A proline sits in a loop of Gly d 2.02, a group 2 allergen of the mite Glycyphagus domesticus, amid a largely hydrophobic patch of valines, isoleucines and leucines. A 73-residue minibinder was modelled against this patch, with its first and third helices facing the target.

The target sequence: GKMKFKDCGKGEVTELDITDCSGDFCVIHRGKPLTLEAKFAANQDTTKATIKVLAKVAGTPIQVPGLETDGCKFVKCPIKKGDPIDFKYTTTVPAILPKVKAEVTAELVGDHGVLACGRFGRQVE

The starting binder: SNPLFQAVMQLLAAAVEQDEEGFTIDEVRRFIRRADELLAEARASPENQDELIRFLEQLRSVLKRKLRELEAQ

Every structure and outcome here was a computer prediction, with binding judged by a model's rating of the interface and nothing measured. Each mutant was made from the running best, initially the starting design, and every mutated residue belonged to the binder.

## Mutant 1

Ala15 to Phe with Gln58 to Ile came out far behind in the prediction. Ala15 had grazed target Val57, and Gln58 had rested against target Ile62. The mutant could not be placed reliably, leaving no new contacts to explain the loss.

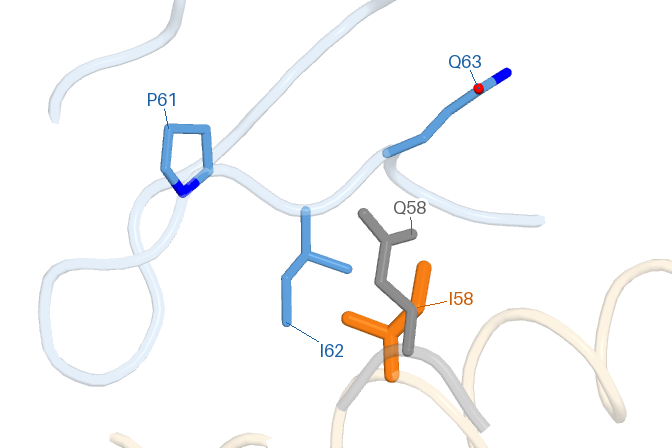
Gln58 to Ile, with the old side chain gray, the new one orange, and target Pro61, Ile62 and Gln63 blue. Here and below, any dashes link polar atoms that lie close in one sampled model; the discussion ignores those that don't recur across predictions.

## Mutant 2

Leu12 to Met and Arg65 to Leu were together expected to hurt. Methionine kept leucine's contact with target Val64, but Leu65 could not replace arginine's hydrogen bond to target Thr60, a plausible cost.

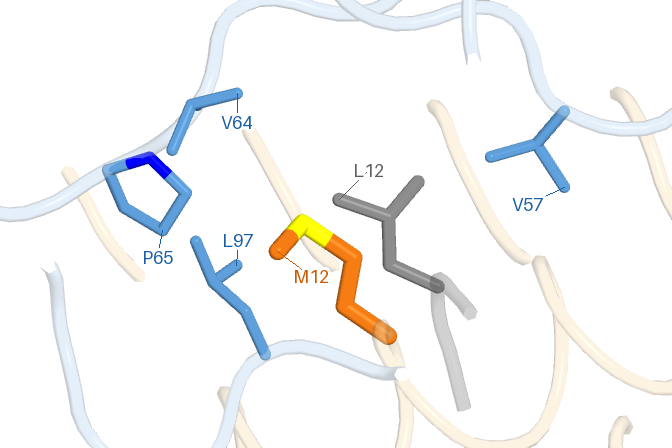
Leu12 to Met among target Val57, Val64, Pro65 and Leu97.

## Mutant 3

Gln6 to Tyr plus Glu51 to Val left the prediction about level and was not kept. Tyrosine still lay against target Ile96. Valine gave up glutamate's hydrogen bond to the target's Gly66 backbone, suggesting that bond was dispensable here.

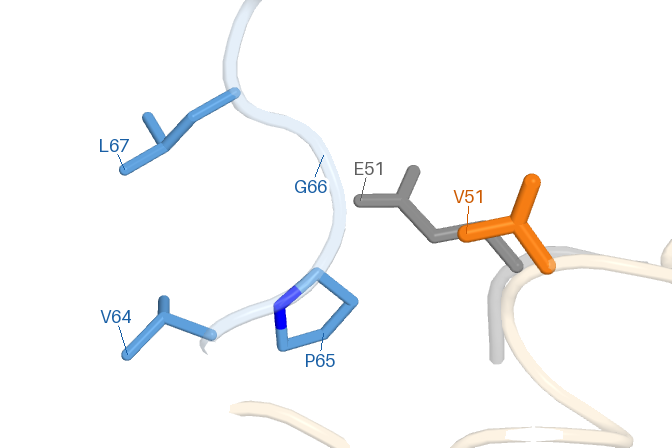
Glu51 to Val beside target Pro65 and Gly66.

## Mutant 4

Phe55 to Asn with Leu59 to Lys was predicted to diminish binding sharply. The original pair had covered target Val57, Ile62 and Pro65, and no dependable binding mode remained. An amide and a charge probably made poor partners for that greasy surface.

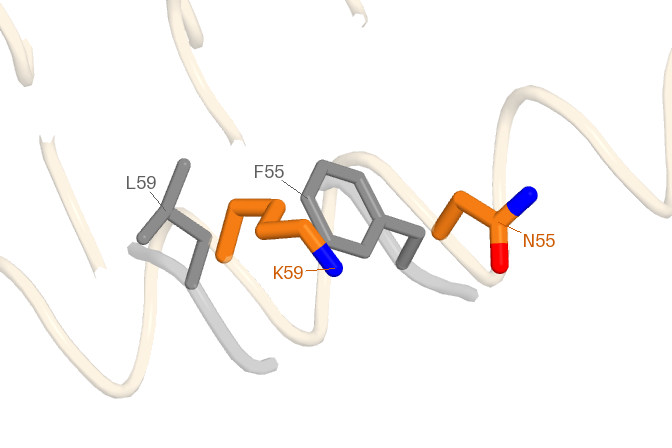
Phe55 to Asn and Leu59 to Lys, with the old binder laid onto the new pose.

## Mutant 5

Asp19 to Met plus Val62 to Met was far inferior by the score. Asp19 had hydrogen-bonded to the target's Ala58 backbone, while Val62 met target Thr60 and Ile62. Methionine is ill suited to making that bond, though the mutant's placement was too uncertain to show a cause.

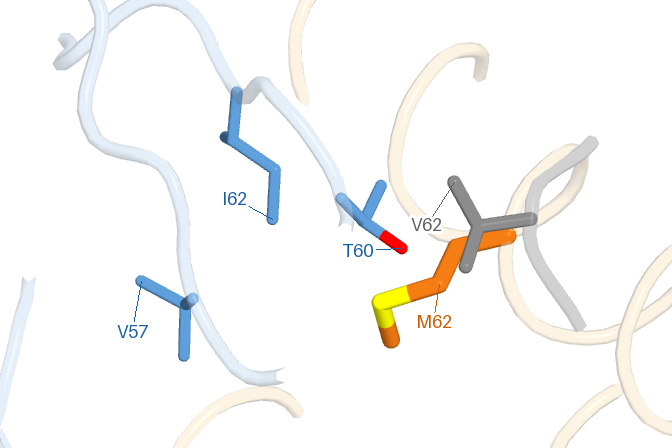
Val62 to Met near target Val57, Thr60 and Ile62, with the old binder overlaid on the new pose.

## Mutant 6

Pro46 to Ser and Asn48 to Asp made no appreciable predicted difference and were dropped. Neither loop position touched the target consistently, before or after.

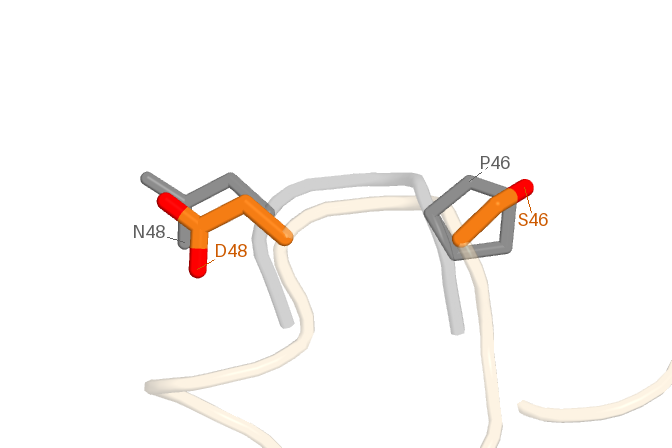
Pro46 to Ser and Asn48 to Asp in the binder.

## Mutant 7

Glu20 to Arg, Phe55 to Thr and Gln58 to Ser were predicted to boost binding, giving a new running best. Glu20 had only brushed target Lys101, whereas arginine hydrogen-bonded to its backbone. The smaller Thr55 and Ser58 largely withdrew from target Ile62, which binder Leu12 now reached, and Thr55 stayed against target Pro65. No single mutation could be credited.

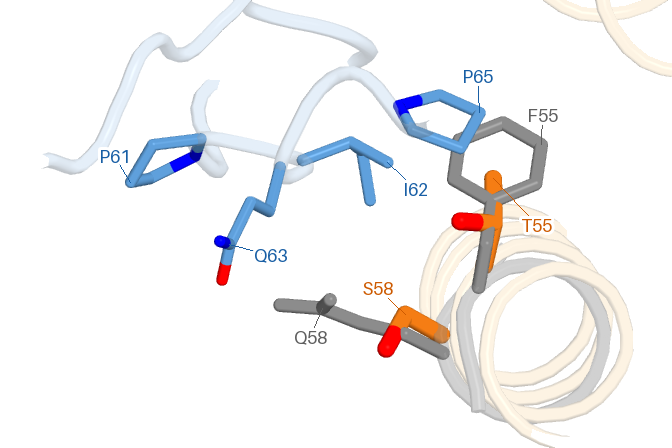
Phe55 to Thr and Gln58 to Ser facing target Ile62, Gln63 and Pro65.

## Mutant 8

Gln6 to Arg with Lys64 to Arg was probably inferior by the score. Arg6 retained little of glutamine's contact with target Ile96, and position 64 stayed off the interface. The contacts offered no firm explanation.

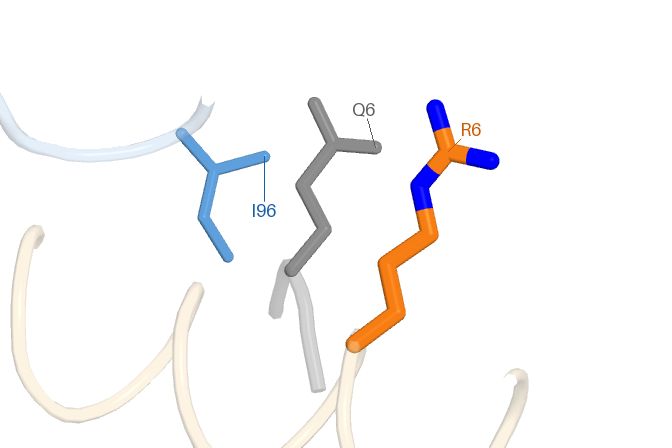
Gln6 to Arg beside target Ile96.

## Mutant 9

Phe5 to Val, Leu12 to Trp and Glu51 to His came out behind in the prediction. Valine lost most of phenylalanine's coverage of target Pro65 and Gly66. Tryptophan reached target Pro65 and Leu97 but left Ile62, and histidine added a hydrogen bond to target Gln63. The binder shifted, perhaps to accommodate the bulky indole.

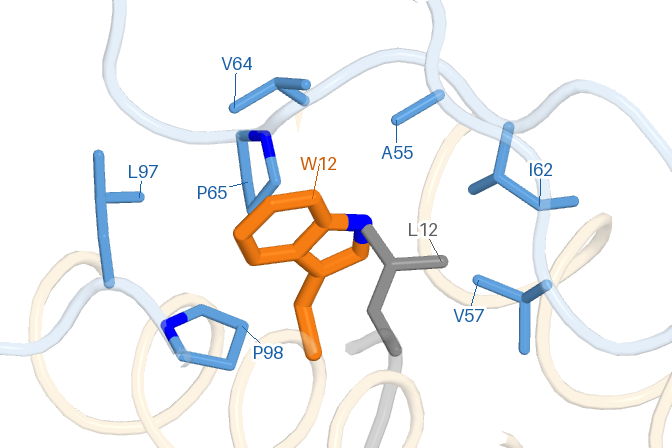
Leu12 to Trp among target Ile62, Val64, Pro65 and Leu97.

## Mutant 10

Gln6 to Arg, now with Val62 to Ala, was expected to help slightly, and both were carried forward. Arg6 lay against target Ile96, while Ala62 kept target Thr60 but released Val57. Binder Thr55 gained a hydrogen bond to the target's Gln63 backbone, so the smaller alanine may have let its helix settle.

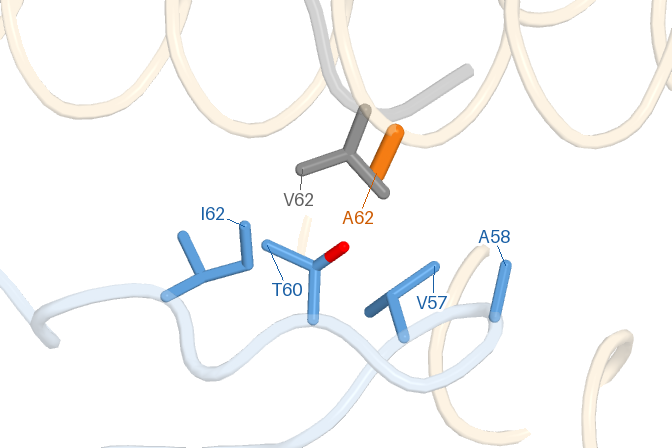
Val62 to Ala near target Val57, Ala58, Thr60 and Ile62.

## Mutant 11

Combining Leu12 to Phe, Arg20 to Glu and Thr55 to His was predicted to diminish binding greatly. Phe12 added contact with target Pro65, and His55 preserved threonine's contacts. However, Glu20 lost the hydrogen bond to target Lys101, and binder Phe5 slipped off target Pro65 and Ile96, both possible contributors.

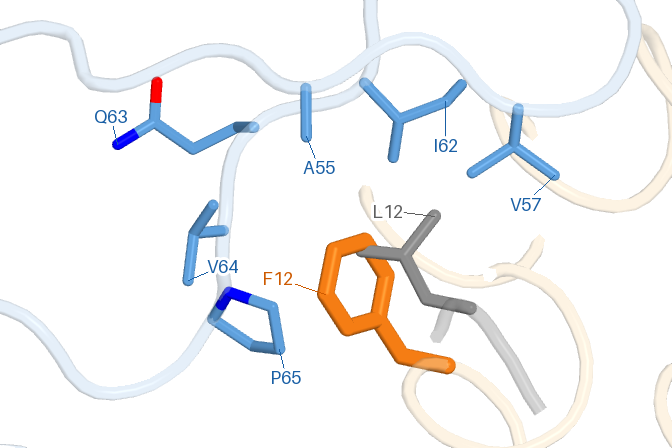
Leu12 to Phe facing target Ile62, Val64 and Pro65.

## Mutant 12

Arg6 to Gln, Leu12 to Phe and Ala62 to Val roughly tied in the prediction, so the running best stood. Phe12 added target Val57 and Pro65, and Val62 added target Val57 and Ala58, but binder Thr55 lost its hydrogen bond. Phe12 therefore seemed tolerable, and unlikely to explain the previous drop alone.

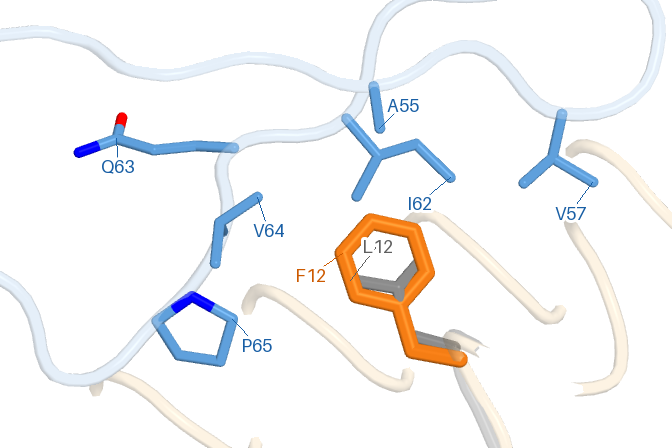
Leu12 to Phe among target Val57, Ile62, Val64 and Pro65.

## Mutant 13

Arg20 to Glu, Leu52 to Asn and Thr55 to Ser were expected to hurt. Serine retained threonine's contacts, but the bond from position 20 to target Lys101 vanished again, and polar Asn52 only skimmed target Pro65, where leucine had nestled. Either loss could have mattered.

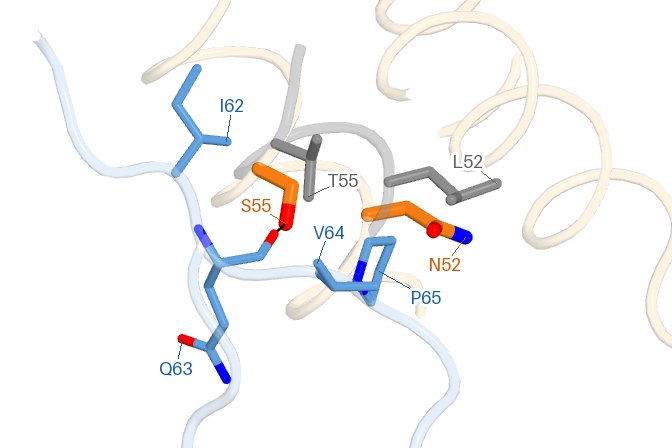
Thr55 to Ser and Leu52 to Asn beside target Gln63 and Pro65.

## Mutant 14

With Met9 to Val, Thr55 to Tyr and Leu59 to Met, the design was far inferior by the score. It bound differently in the model: position 9 left target Val64 and Pro65 for Ile62, Tyr55 moved to target Val57 and Pro98, and position 59 lost target Val57. The reshaped face apparently no longer suited the original arrangement.

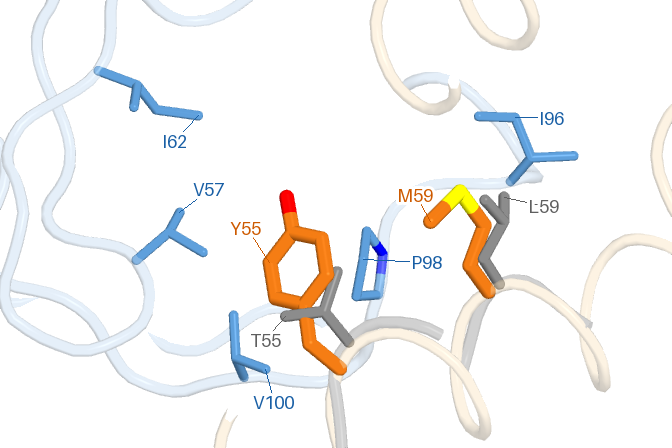
Thr55 to Tyr and Leu59 to Met near target Val57, Ile96 and Pro98, with the old binder overlaid on the new pose.

## Mutant 15

Asp19 to Tyr plus Ala62 to Ser fell far behind in the prediction. The old residues had engaged target Val57, Ala58 and Thr60, and no trustworthy complex emerged. This echoed the earlier loss of Asp19, although binder position 62 changed both times.

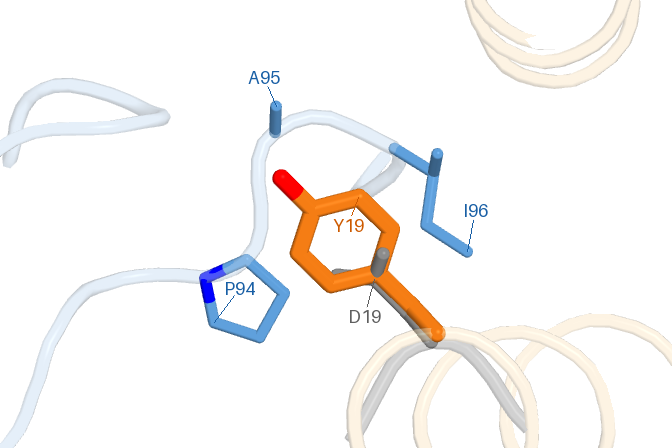
Asp19 to Tyr near target Pro94, Ala95 and Ile96, with the old binder laid onto the new pose.

## Mutant 16

Leu12 to Ile with Ala62 to Leu was expected to hurt badly. Leu12 had sat against target Ile62 and Val64, and Ala62 against target Thr60. Altered branching or extra bulk may have spoiled the fit, but the model found no convincing placement.

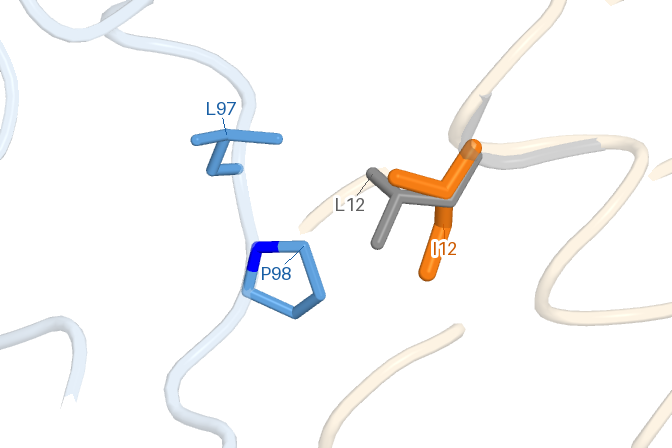
Leu12 to Ile near target Leu97 and Pro98, with the old binder overlaid on the new pose.

## Mutant 17

Leu52 to Phe and Lys64 to Arg came out slightly ahead in the prediction and joined the running best. Phe52 kept leucine's contact with target Pro65, while position 64 remained uninvolved. Aromatic rings often stack well on proline, which might explain the gain.

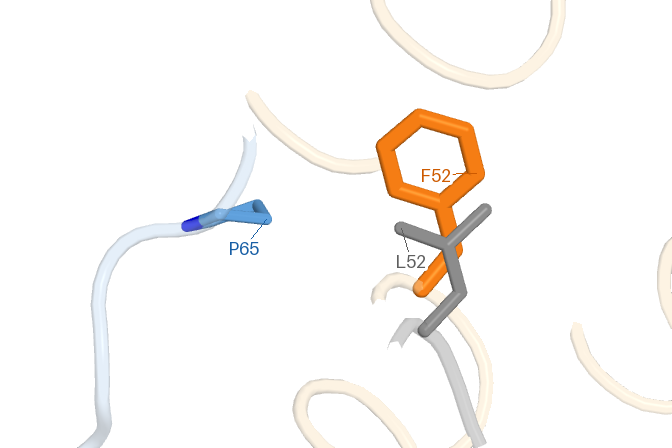
Leu52 to Phe beside target Pro65.

## Mutant 18

Arg29 to Lys with Thr55 to Val was about even by the score and was not adopted. Position 29 lay outside the interface. Valine still touched target Pro65 without threonine's bond to target Gln63, a loss perhaps offset by a new bond from binder Arg65 to the target's Ala58 backbone.

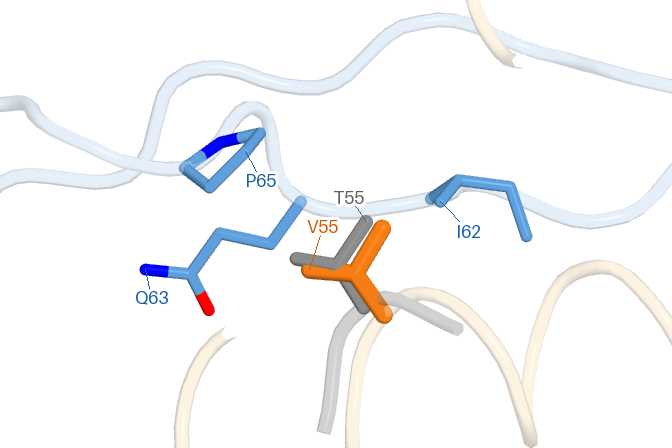
Thr55 to Val near target Ile62, Gln63 and Pro65.

## The overall best

Mutant 17 finished far ahead of the start in the prediction, with moderate confidence in its modelled interface. It carried Gln6 to Arg, Glu20 to Arg, Leu52 to Phe, Phe55 to Thr, Gln58 to Ser, Val62 to Ala and Lys64 to Arg.

Its sequence: SNPLFRAVMQLLAAAVEQDREGFTIDEVRRFIRRADELLAEARASPENQDEFIRTLESLRSALRRKLRELEAQ

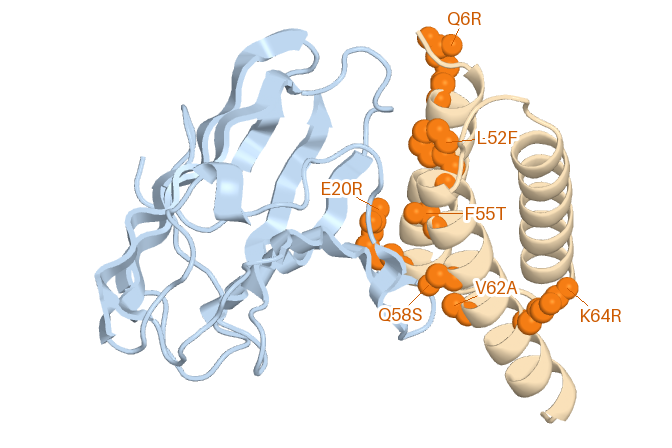
The final complex, with the target pale blue, the binder pale orange and side chains changed from the start as orange spheres.

## What this target wants

The predictions favored a hydrophobic face edged by hydrogen bonds to the target's backbone, though mutations always came in groups, so individual preferences remain inferences. Binder Phe5, Met9, Leu12 and Phe52 covered the target stretch from Ile62 to Gly66, and binder Leu59 met target Val57. At the edge, the favored residues were binder Asp19, bonding to target Ala58, and binder Arg20, bonding to target Lys101 despite their like charges.

On the binder's third helix, the predictions favored compact side chains: threonine or valine at 55, serine at 58, and alanine or valine at 62. They argued against combinations that replaced Asp19, returned position 20 to glutamate, shrank Phe5 or Met9, or put polar residues at 52 or 59, where the target offers a greasy surface.